# Mutational analysis of a nanobody designed against an MqsA family antitoxin

The starting design is a 122-residue nanobody (VHH) modelled against a type II toxin-antitoxin system MqsA family antitoxin from Chloroflexota, possibly a single domain of that protein. All structures and binding effects here come from structure prediction, not laboratory measurement.

Target: MKCLYCGGALKRGKTSYTVNRKGYHLIIDEVPAWICEQCGEVMFDESVIEAIQEIIREVDSRVEVLAPAFA

Starting design: QVQLVESGGGSVQAGGSLRLSCAASGSSSIPAVMGWYRQAPGKQRELVAAIPSDGTPHYADFVKGRFTISRDNAKNTVYLQMNSLKPEDTAVYYCKAVFPDEDDPDELYVYWGQGTQVTVSS

Backbone model:
């Protein structure tokens, strides 16, 4: 498996993932990733991306419901 | 615990130069990779330059020879010399360091600095 940016070798590792949206900030620590040992670029498996996207969709929905409750 | 401290940001006129520094502390290991990213308002964070501990530096295409990355492994410090600055280079510049795990050197951990502002006015 090779880095999409520089063609270098990838190794397993972990990174924090930060989501900054209108209405909230989310930090997910120790997200499993592939990390290039040459340029440091990070890539995620599709299953990890899908899990993160599902979390974002759920939080967006919940935050949107809260805004009408306080209007 | 690893901490990254950036310095050297500021305001400069177009065509000018700045030198960024980032020192990593809190680990006895040498980082496998150190590098610089930037993020302008409303844009995604993008790679500027990266340098592995004993390999060839890598630069984004937009750098076009204007920036030079270097590192001092004895100080766990990475530098970015930025010359011929353009207003388009205005952004928050972030340091990144990638450390191997002390128990399993095939596992890597990513750390980020808090960023330093670079402003280039015409």
């Amino acid at each position: 498996m090779k880095c999409l940016y520089c063609g270098g070798a990838l190794k397993r590792g972990k990174t924090s993932y930060t989501v900054n949206r209108k209405g909230y900030h989310l930090i997910i620590d120790e997200v499993p990733a592939w990390i290039c040992e040459q340029c440091g670029e990070v890539m995620f498996d599709e299953s990890v991306i899908e899990a993160i996207q599902e979390i974002i969709r759920e939080v967006d929905s919940r935050v949107e419901v809260l805004a009408p409750a306080f209007a | 615990q690893v901490q990254l401290v950036e310095s050297g940001g500021g305001s400069v006129q177009a065509g000018g130069s700045l030198r960024l520094s980032c020192a990593a502390s809190g680990s006895s290991s040498i980082p496998a990779v150190m590098g610089w990213y930037r993020q302008a308002p409303g844009k995604q964070r993008e790679l500027v330059a990266a340098i592995p501990s004993d390999g060839t530096p890598h630069y984004a295409d937009f750098v076009k020879g204007r920036f030079t990355i270097s590192r001092d492994n004895a100080k766990n410090t990475v530098y970015l010399q930025m010359n011929s600055l353009k207003p388009e280079d205005t952004a928050v510049y972030y340091c990144k360091a990638v450390f191997p795990d002390e128990d399993d050197p095939d596992e890597l951990y990513v750390y980020w600095g808090q960023g330093t502002q670079v402003t280039v006015s015409s």

The binder's CDR3 pairs with the target strand spanning Lys11 to Thr15, and its Asp106 forms a salt bridge with target Lys11. CDR1, CDR2 and nearby framework residues cover target Tyr5, Cys6 and the turn from Glu37 to Glu41. Numbering is sequential along each chain rather than by an antibody scheme. Each design mutates the parent sequence, the best binder up to that point.

## 1. Ala50 to Lys

Ala50 in CDR2 rests against target Cys39. The Lys variant is predicted to be severely impaired. No reliable complex emerges, plausibly because a long, charged side chain cannot fit this close approach.

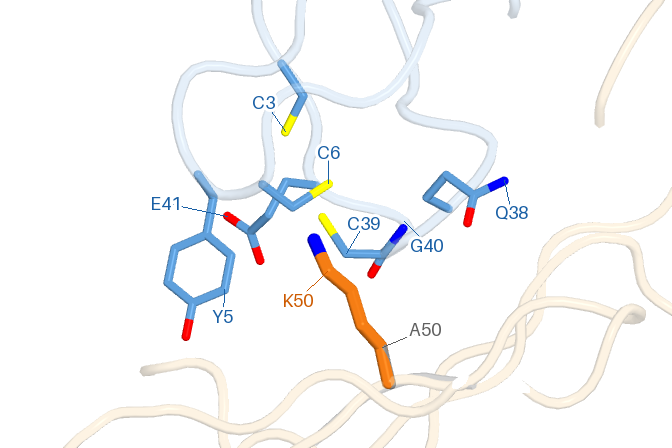
Ala50 to Lys, overlaid on the parent pose near target Cys6, Cys39 and Glu41, with the old side chain gray, the new one orange and target residues blue. Dashes in these pictures mark polar contacts in a single prediction; a bond that most other predictions lack is treated as absent in the text.

## 2. Val110 to Asp

Val110 in CDR3 touches target Thr15 and Ile35, and its backbone hydrogen-bonds with target Lys14. In silico, Asp looks like an upgrade, and it joins the parent sequence. It trades those contacts for a hydrogen bond to Thr15, while binder Leu47 reaches target Glu41. A polar partner may suit the threonine hydroxyl better.

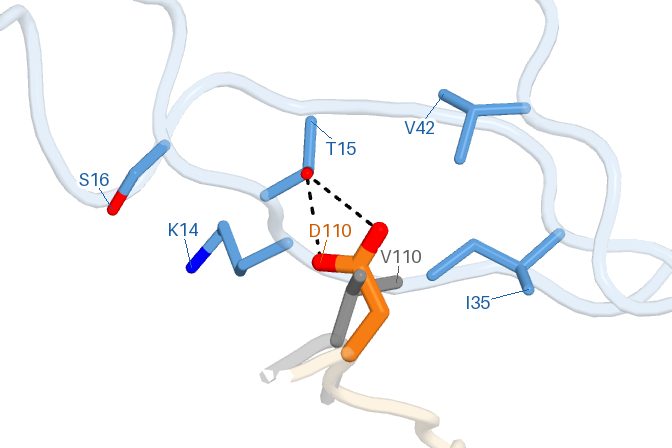
Val110 to Asp beside target Lys14, Thr15 and Ile35.

## 3. Val33 to Phe, His58 to Asn and Val98 to Glu

Val33 (CDR1) lies against target Glu37 to Gly40, His58 (CDR2) against target Cys6, and Val98 (CDR3) against target Ile35. This variant is predicted to be a much weaker binder, with no dependable pose. Crowding at 33 or charge against Ile35 could contribute, but the effects cannot be separated.

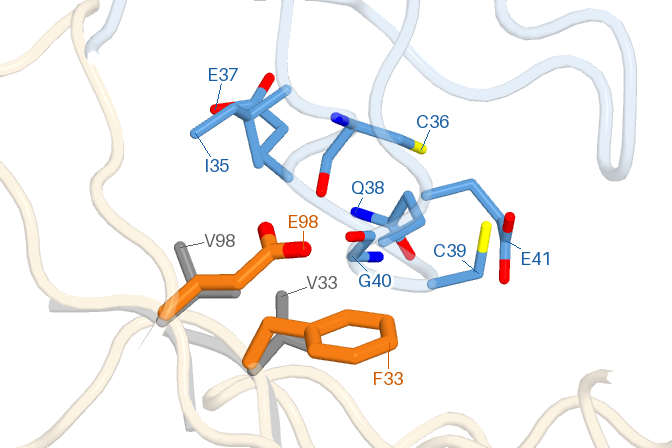
Val33 to Phe and Val98 to Glu, overlaid on the parent pose beside target Ile35 to Glu41.

## 4. Ile51 to Val, Pro52 to Phe and Asp110 to Glu

In CDR2, Ile51 grazes target Gln38 and Pro52 sits firmly against it, while Asp110 hydrogen-bonds to target Thr15. The combination is modelled as a far poorer binder than the parent, and its placement is uncertain. A bulky ring at 52 or a longer acid at 110 may fit badly, though neither is isolated.

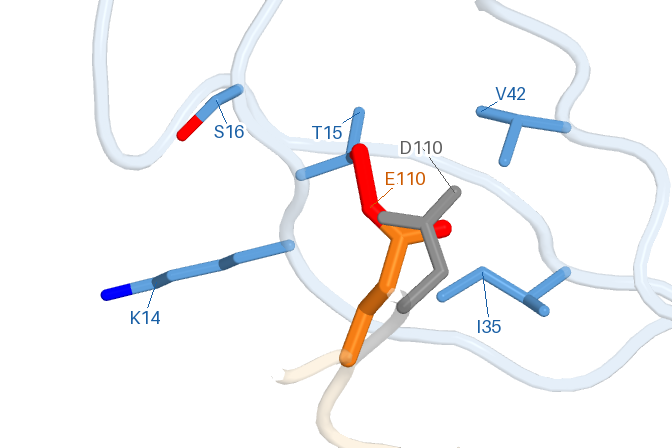
Asp110 to Glu near target Lys14, Thr15 and Val42.

## 5. Leu108 to Ala

Leu108 in CDR3 contacts target Lys11 and Ile35, with backbone hydrogen bonds to target Arg12 and Lys14. By prediction, the Ala variant may well bind far less tightly. The backbone bonds survive and binder Pro105 adds one to Lys11, but the side-chain packing disappears. Strand pairing apparently cannot replace leucine's nonpolar bulk.

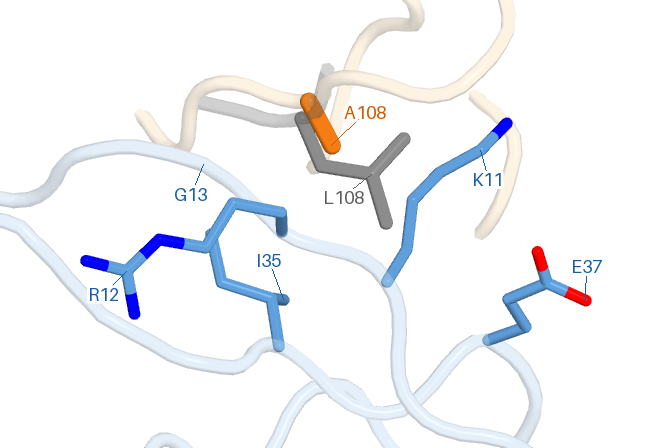
Leu108 to Ala near target Lys11 and Ile35.

## 6. Glu107 to Phe

Glu107 in CDR3 only brushes target Arg12 and Gly13. Phe improves predicted binding and is carried forward. The ring lies along target Arg12, Gly13 and Lys14, although binder Val33 loses contact with target Gly40. Glycine's lack of a side chain probably leaves a flat surface for the ring to cover.

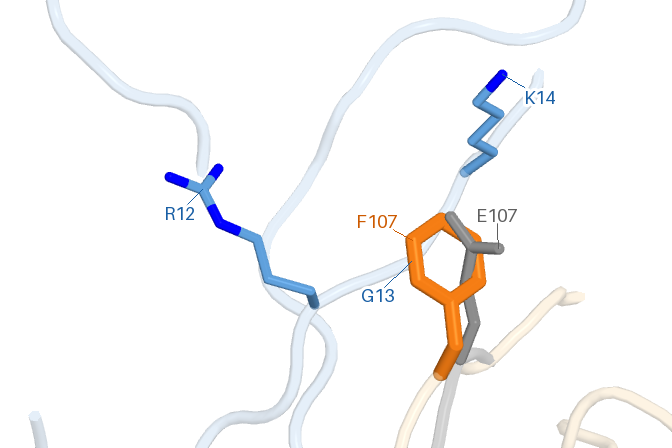
Glu107 to Phe beside target Arg12, Gly13 and Lys14.

## 7. Asp110 to Asn

Asp110 touches and hydrogen-bonds to target Thr15. The Asn variant's computed binding is impaired, so Asp stays. Asn keeps that bond and adds a backbone bond with target Lys14 and contact with target Val42, while binder Leu47 leaves target Glu41. The new contacts do not explain the decline; negative charge near Lys14 may matter.

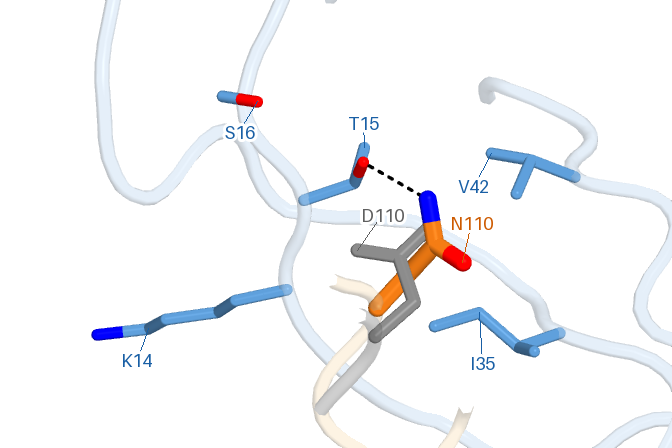
Asp110 to Asn near target Lys14, Thr15 and Val42.

## 8. Ile51 to Val

Ile51 makes only marginal contact with target Gln38. In silico, Val looks like a wash, and the parent is retained. The contact stays marginal, suggesting that the missing methyl group contributes little.

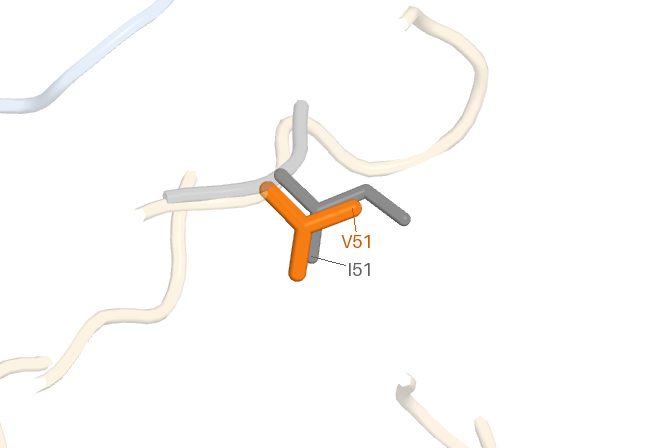
Ile51 to Val, with no target residue close enough to be drawn.

## 9. Phe107 to Val

Phe107 covers target Arg12 to Lys14. The Val variant is predicted to be a weaker binder and is set aside. It merely skims Arg12 and Gly13, suggesting that hydrophobicity is insufficient without the ring's breadth.

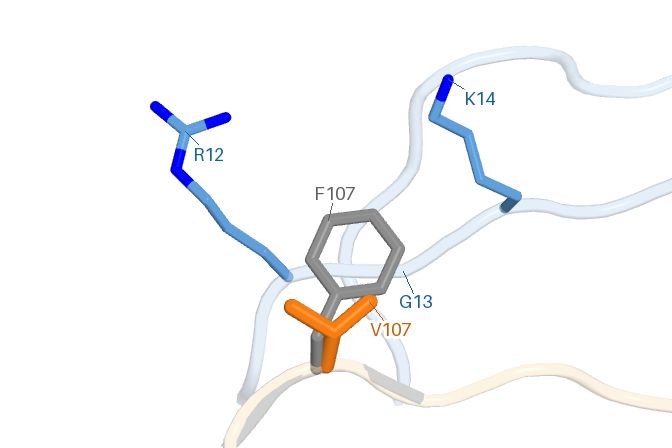
Phe107 to Val beside target Arg12, Gly13 and Lys14.

## 10. Ala32 to Asp, Ile51 to Val and Pro57 to Thr

Ala32 (CDR1) grazes target Glu37, Ile51 grazes target Gln38, and Pro57 (CDR2) has no lasting target contact. The variant is modelled as a better binder, and all three mutations enter the parent. Their own contacts are unchanged, but binder His58 now touches and hydrogen-bonds to Gln38, perhaps through a loop adjustment. Val51 alone is neutral, which points to Asp32, Thr57 or the combination.

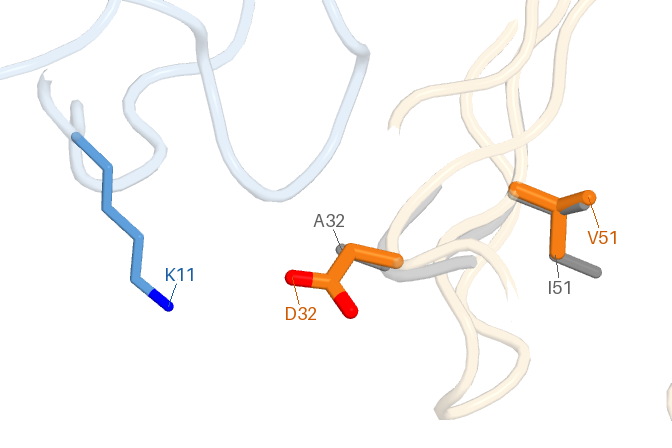
Ala32 to Asp and Ile51 to Val, with target Lys11.

## 11. Val33 to Ile, Lys96 to Glu and Leu108 to Arg

Val33 touches target Glu37 to Cys39, Lys96 (CDR3) hydrogen-bonds to the target Gly40 backbone, and Leu108 contacts target Lys11 and Ile35. Together, the mutations are expected to make binding far less tight. Ile33 additionally reaches Gly40, Glu96 loses the hydrogen bond, and Arg108 abandons Ile35 while placing positive charge beside Lys11. Binder His58 also leaves target Cys6 and Cys39. Any of these losses could outweigh the backbone bonds gained elsewhere.

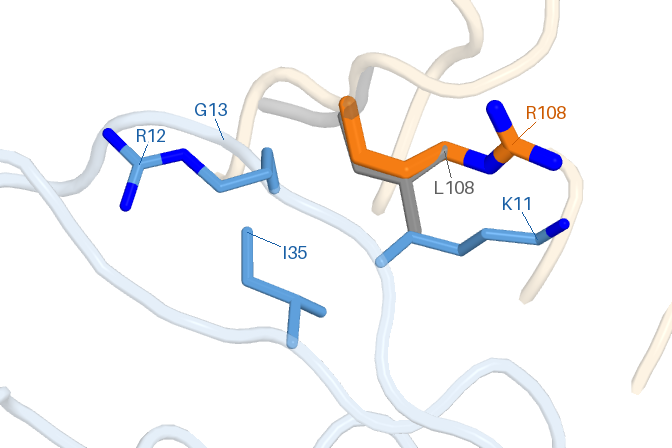
Leu108 to Arg near target Lys11 and Ile35.

## 12. Val33 to Tyr

Val33 nestles against target Glu37, Gln38 and Cys39. Tyr greatly weakens predicted binding. It hydrogen-bonds to the Cys39 backbone and touches target Gly40, but leaves Glu37 and Gln38. Binder His58 loses target Cys6 and Cys39, and binder Leu47 loses target Glu41, suggesting that the ring pushes its neighbors away.

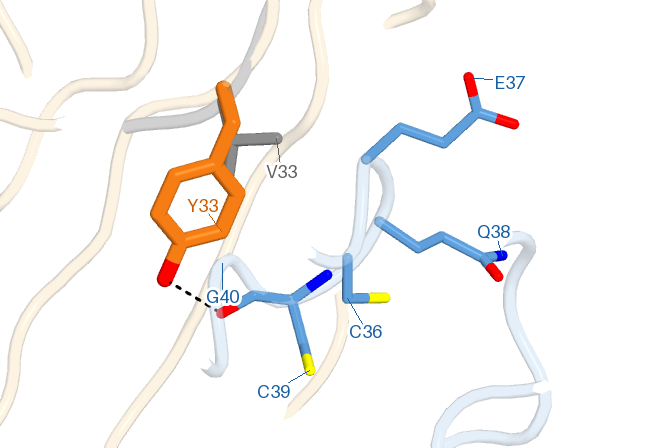
Val33 to Tyr beside target Glu37 to Gly40.

## 13. Pro52 to Leu

Pro52 leans on target Gln38. The Leu variant is impaired in the prediction. Leu still touches Gln38, but binder His58 loses its contact and hydrogen bond there. Compact, rigid proline may keep CDR2 arranged for that interaction.

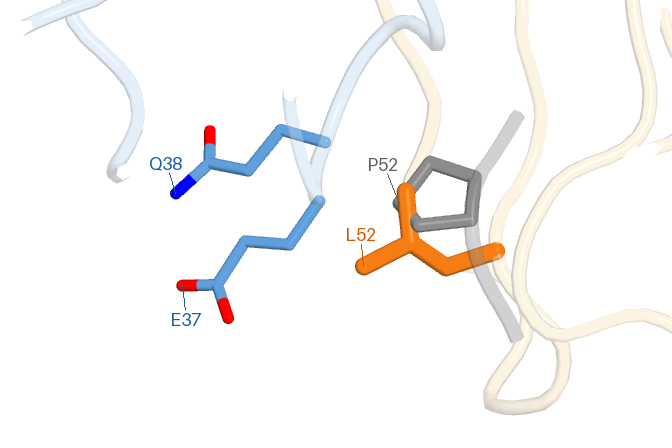
Pro52 to Leu near target Glu37 and Gln38.

## 14. Phe107 to Asp

Phe107 spans target Arg12, Gly13 and Lys14. In silico, Asp looks like a major downgrade. It touches only Arg12 and Gly13, and the salt bridge from binder Asp106 to target Lys11 disappears, although binder Asp101 gains one with Lys14. Despite its basic residues, this patch seems to prefer a broad ring to an acid.

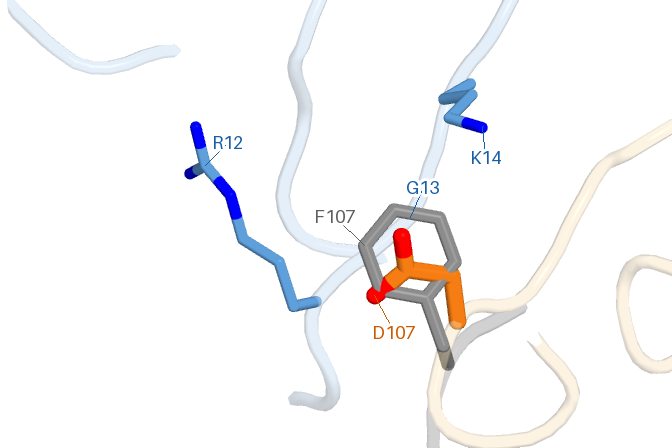
Phe107 to Asp beside target Arg12, Gly13 and Lys14.

## 15. Tyr109 to Leu

Tyr109 in CDR3 lies against target Lys14. The Leu variant is predicted to be a weaker binder. It scarcely reaches Lys14, whose long side chain probably favors an aromatic face.

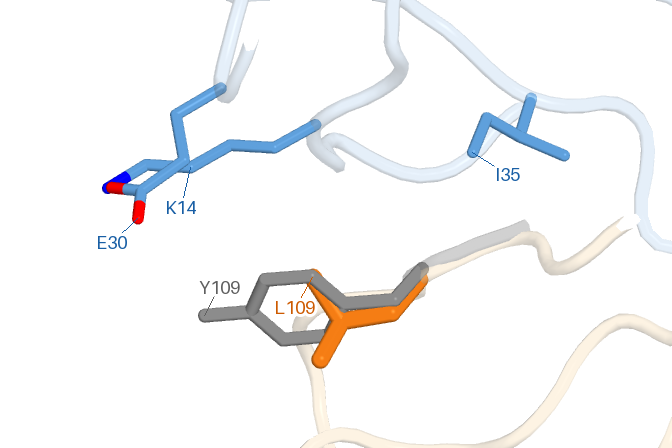
Tyr109 to Leu near target Lys14, Glu30 and Ile35.

## 16. Asp32 to Glu

Asp32 lightly touches target Glu37. The Glu variant is modelled as on par with the parent, which is retained. Glu forms a salt bridge with target Lys11 but presses against the like-charged Glu37, so attraction and repulsion may cancel.

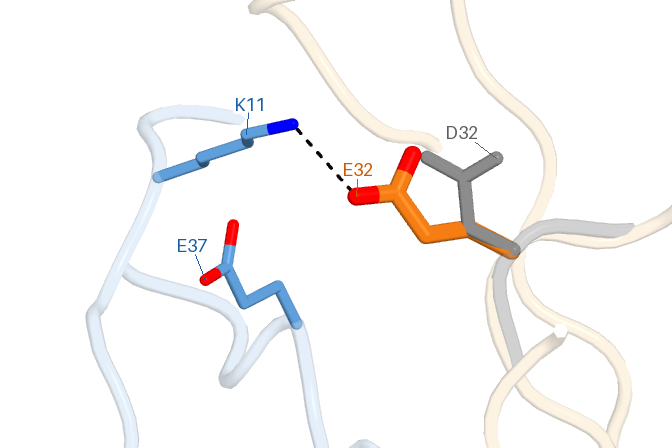
Asp32 to Glu near target Lys11 and Glu37.

## What the target asks of a binder

The best sequence is design 10, carrying Asp32, Val51, Thr57, Phe107 and Asp110. Its interface is confidently modelled, and it is predicted to bind far better than the starting design.

Final design: QVQLVESGGGSVQAGGSLRLSCAASGSSSIPDVMGWYRQAPGKQRELVAAVPSDGTTHYADFVKGRFTISRDNAKNTVYLQMNSLKPEDTAVYYCKAVFPDEDDPDFLYDYWGQGTQVTVSS

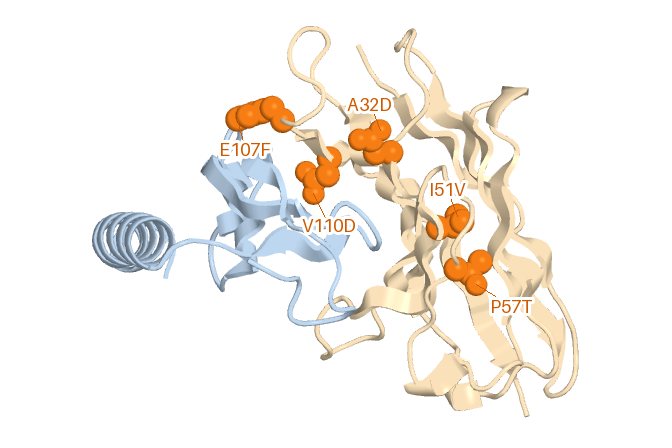
The final complex, with the target pale blue, the binder pale orange and side chains differing from the start as orange spheres.

Along the target strand, the predictions favor a backbone-paired CDR3 with a broad aromatic at 107 over Gly13, leucine at 108 against Lys11 and Ile35, and tyrosine at 109 against Lys14. At 110, aspartate beside target Thr15 is preferred to valine or asparagine.

At the target's Glu37 to Glu41 turn, they favor compact binder residues: Val33, Ala50 and Pro52, leaving His58 able to reach target Cys6, Gln38 and Cys39. Binder Tyr37, Lys96 and Asp106 supply polar contacts, though none is tested alone. Binder position 51 tolerates Ile or Val, and 32 tolerates Asp or Glu.

The predictions argue against larger side chains at the turn, smaller ones at 107 to 109, and new polar bonds that come at the cost of existing packing.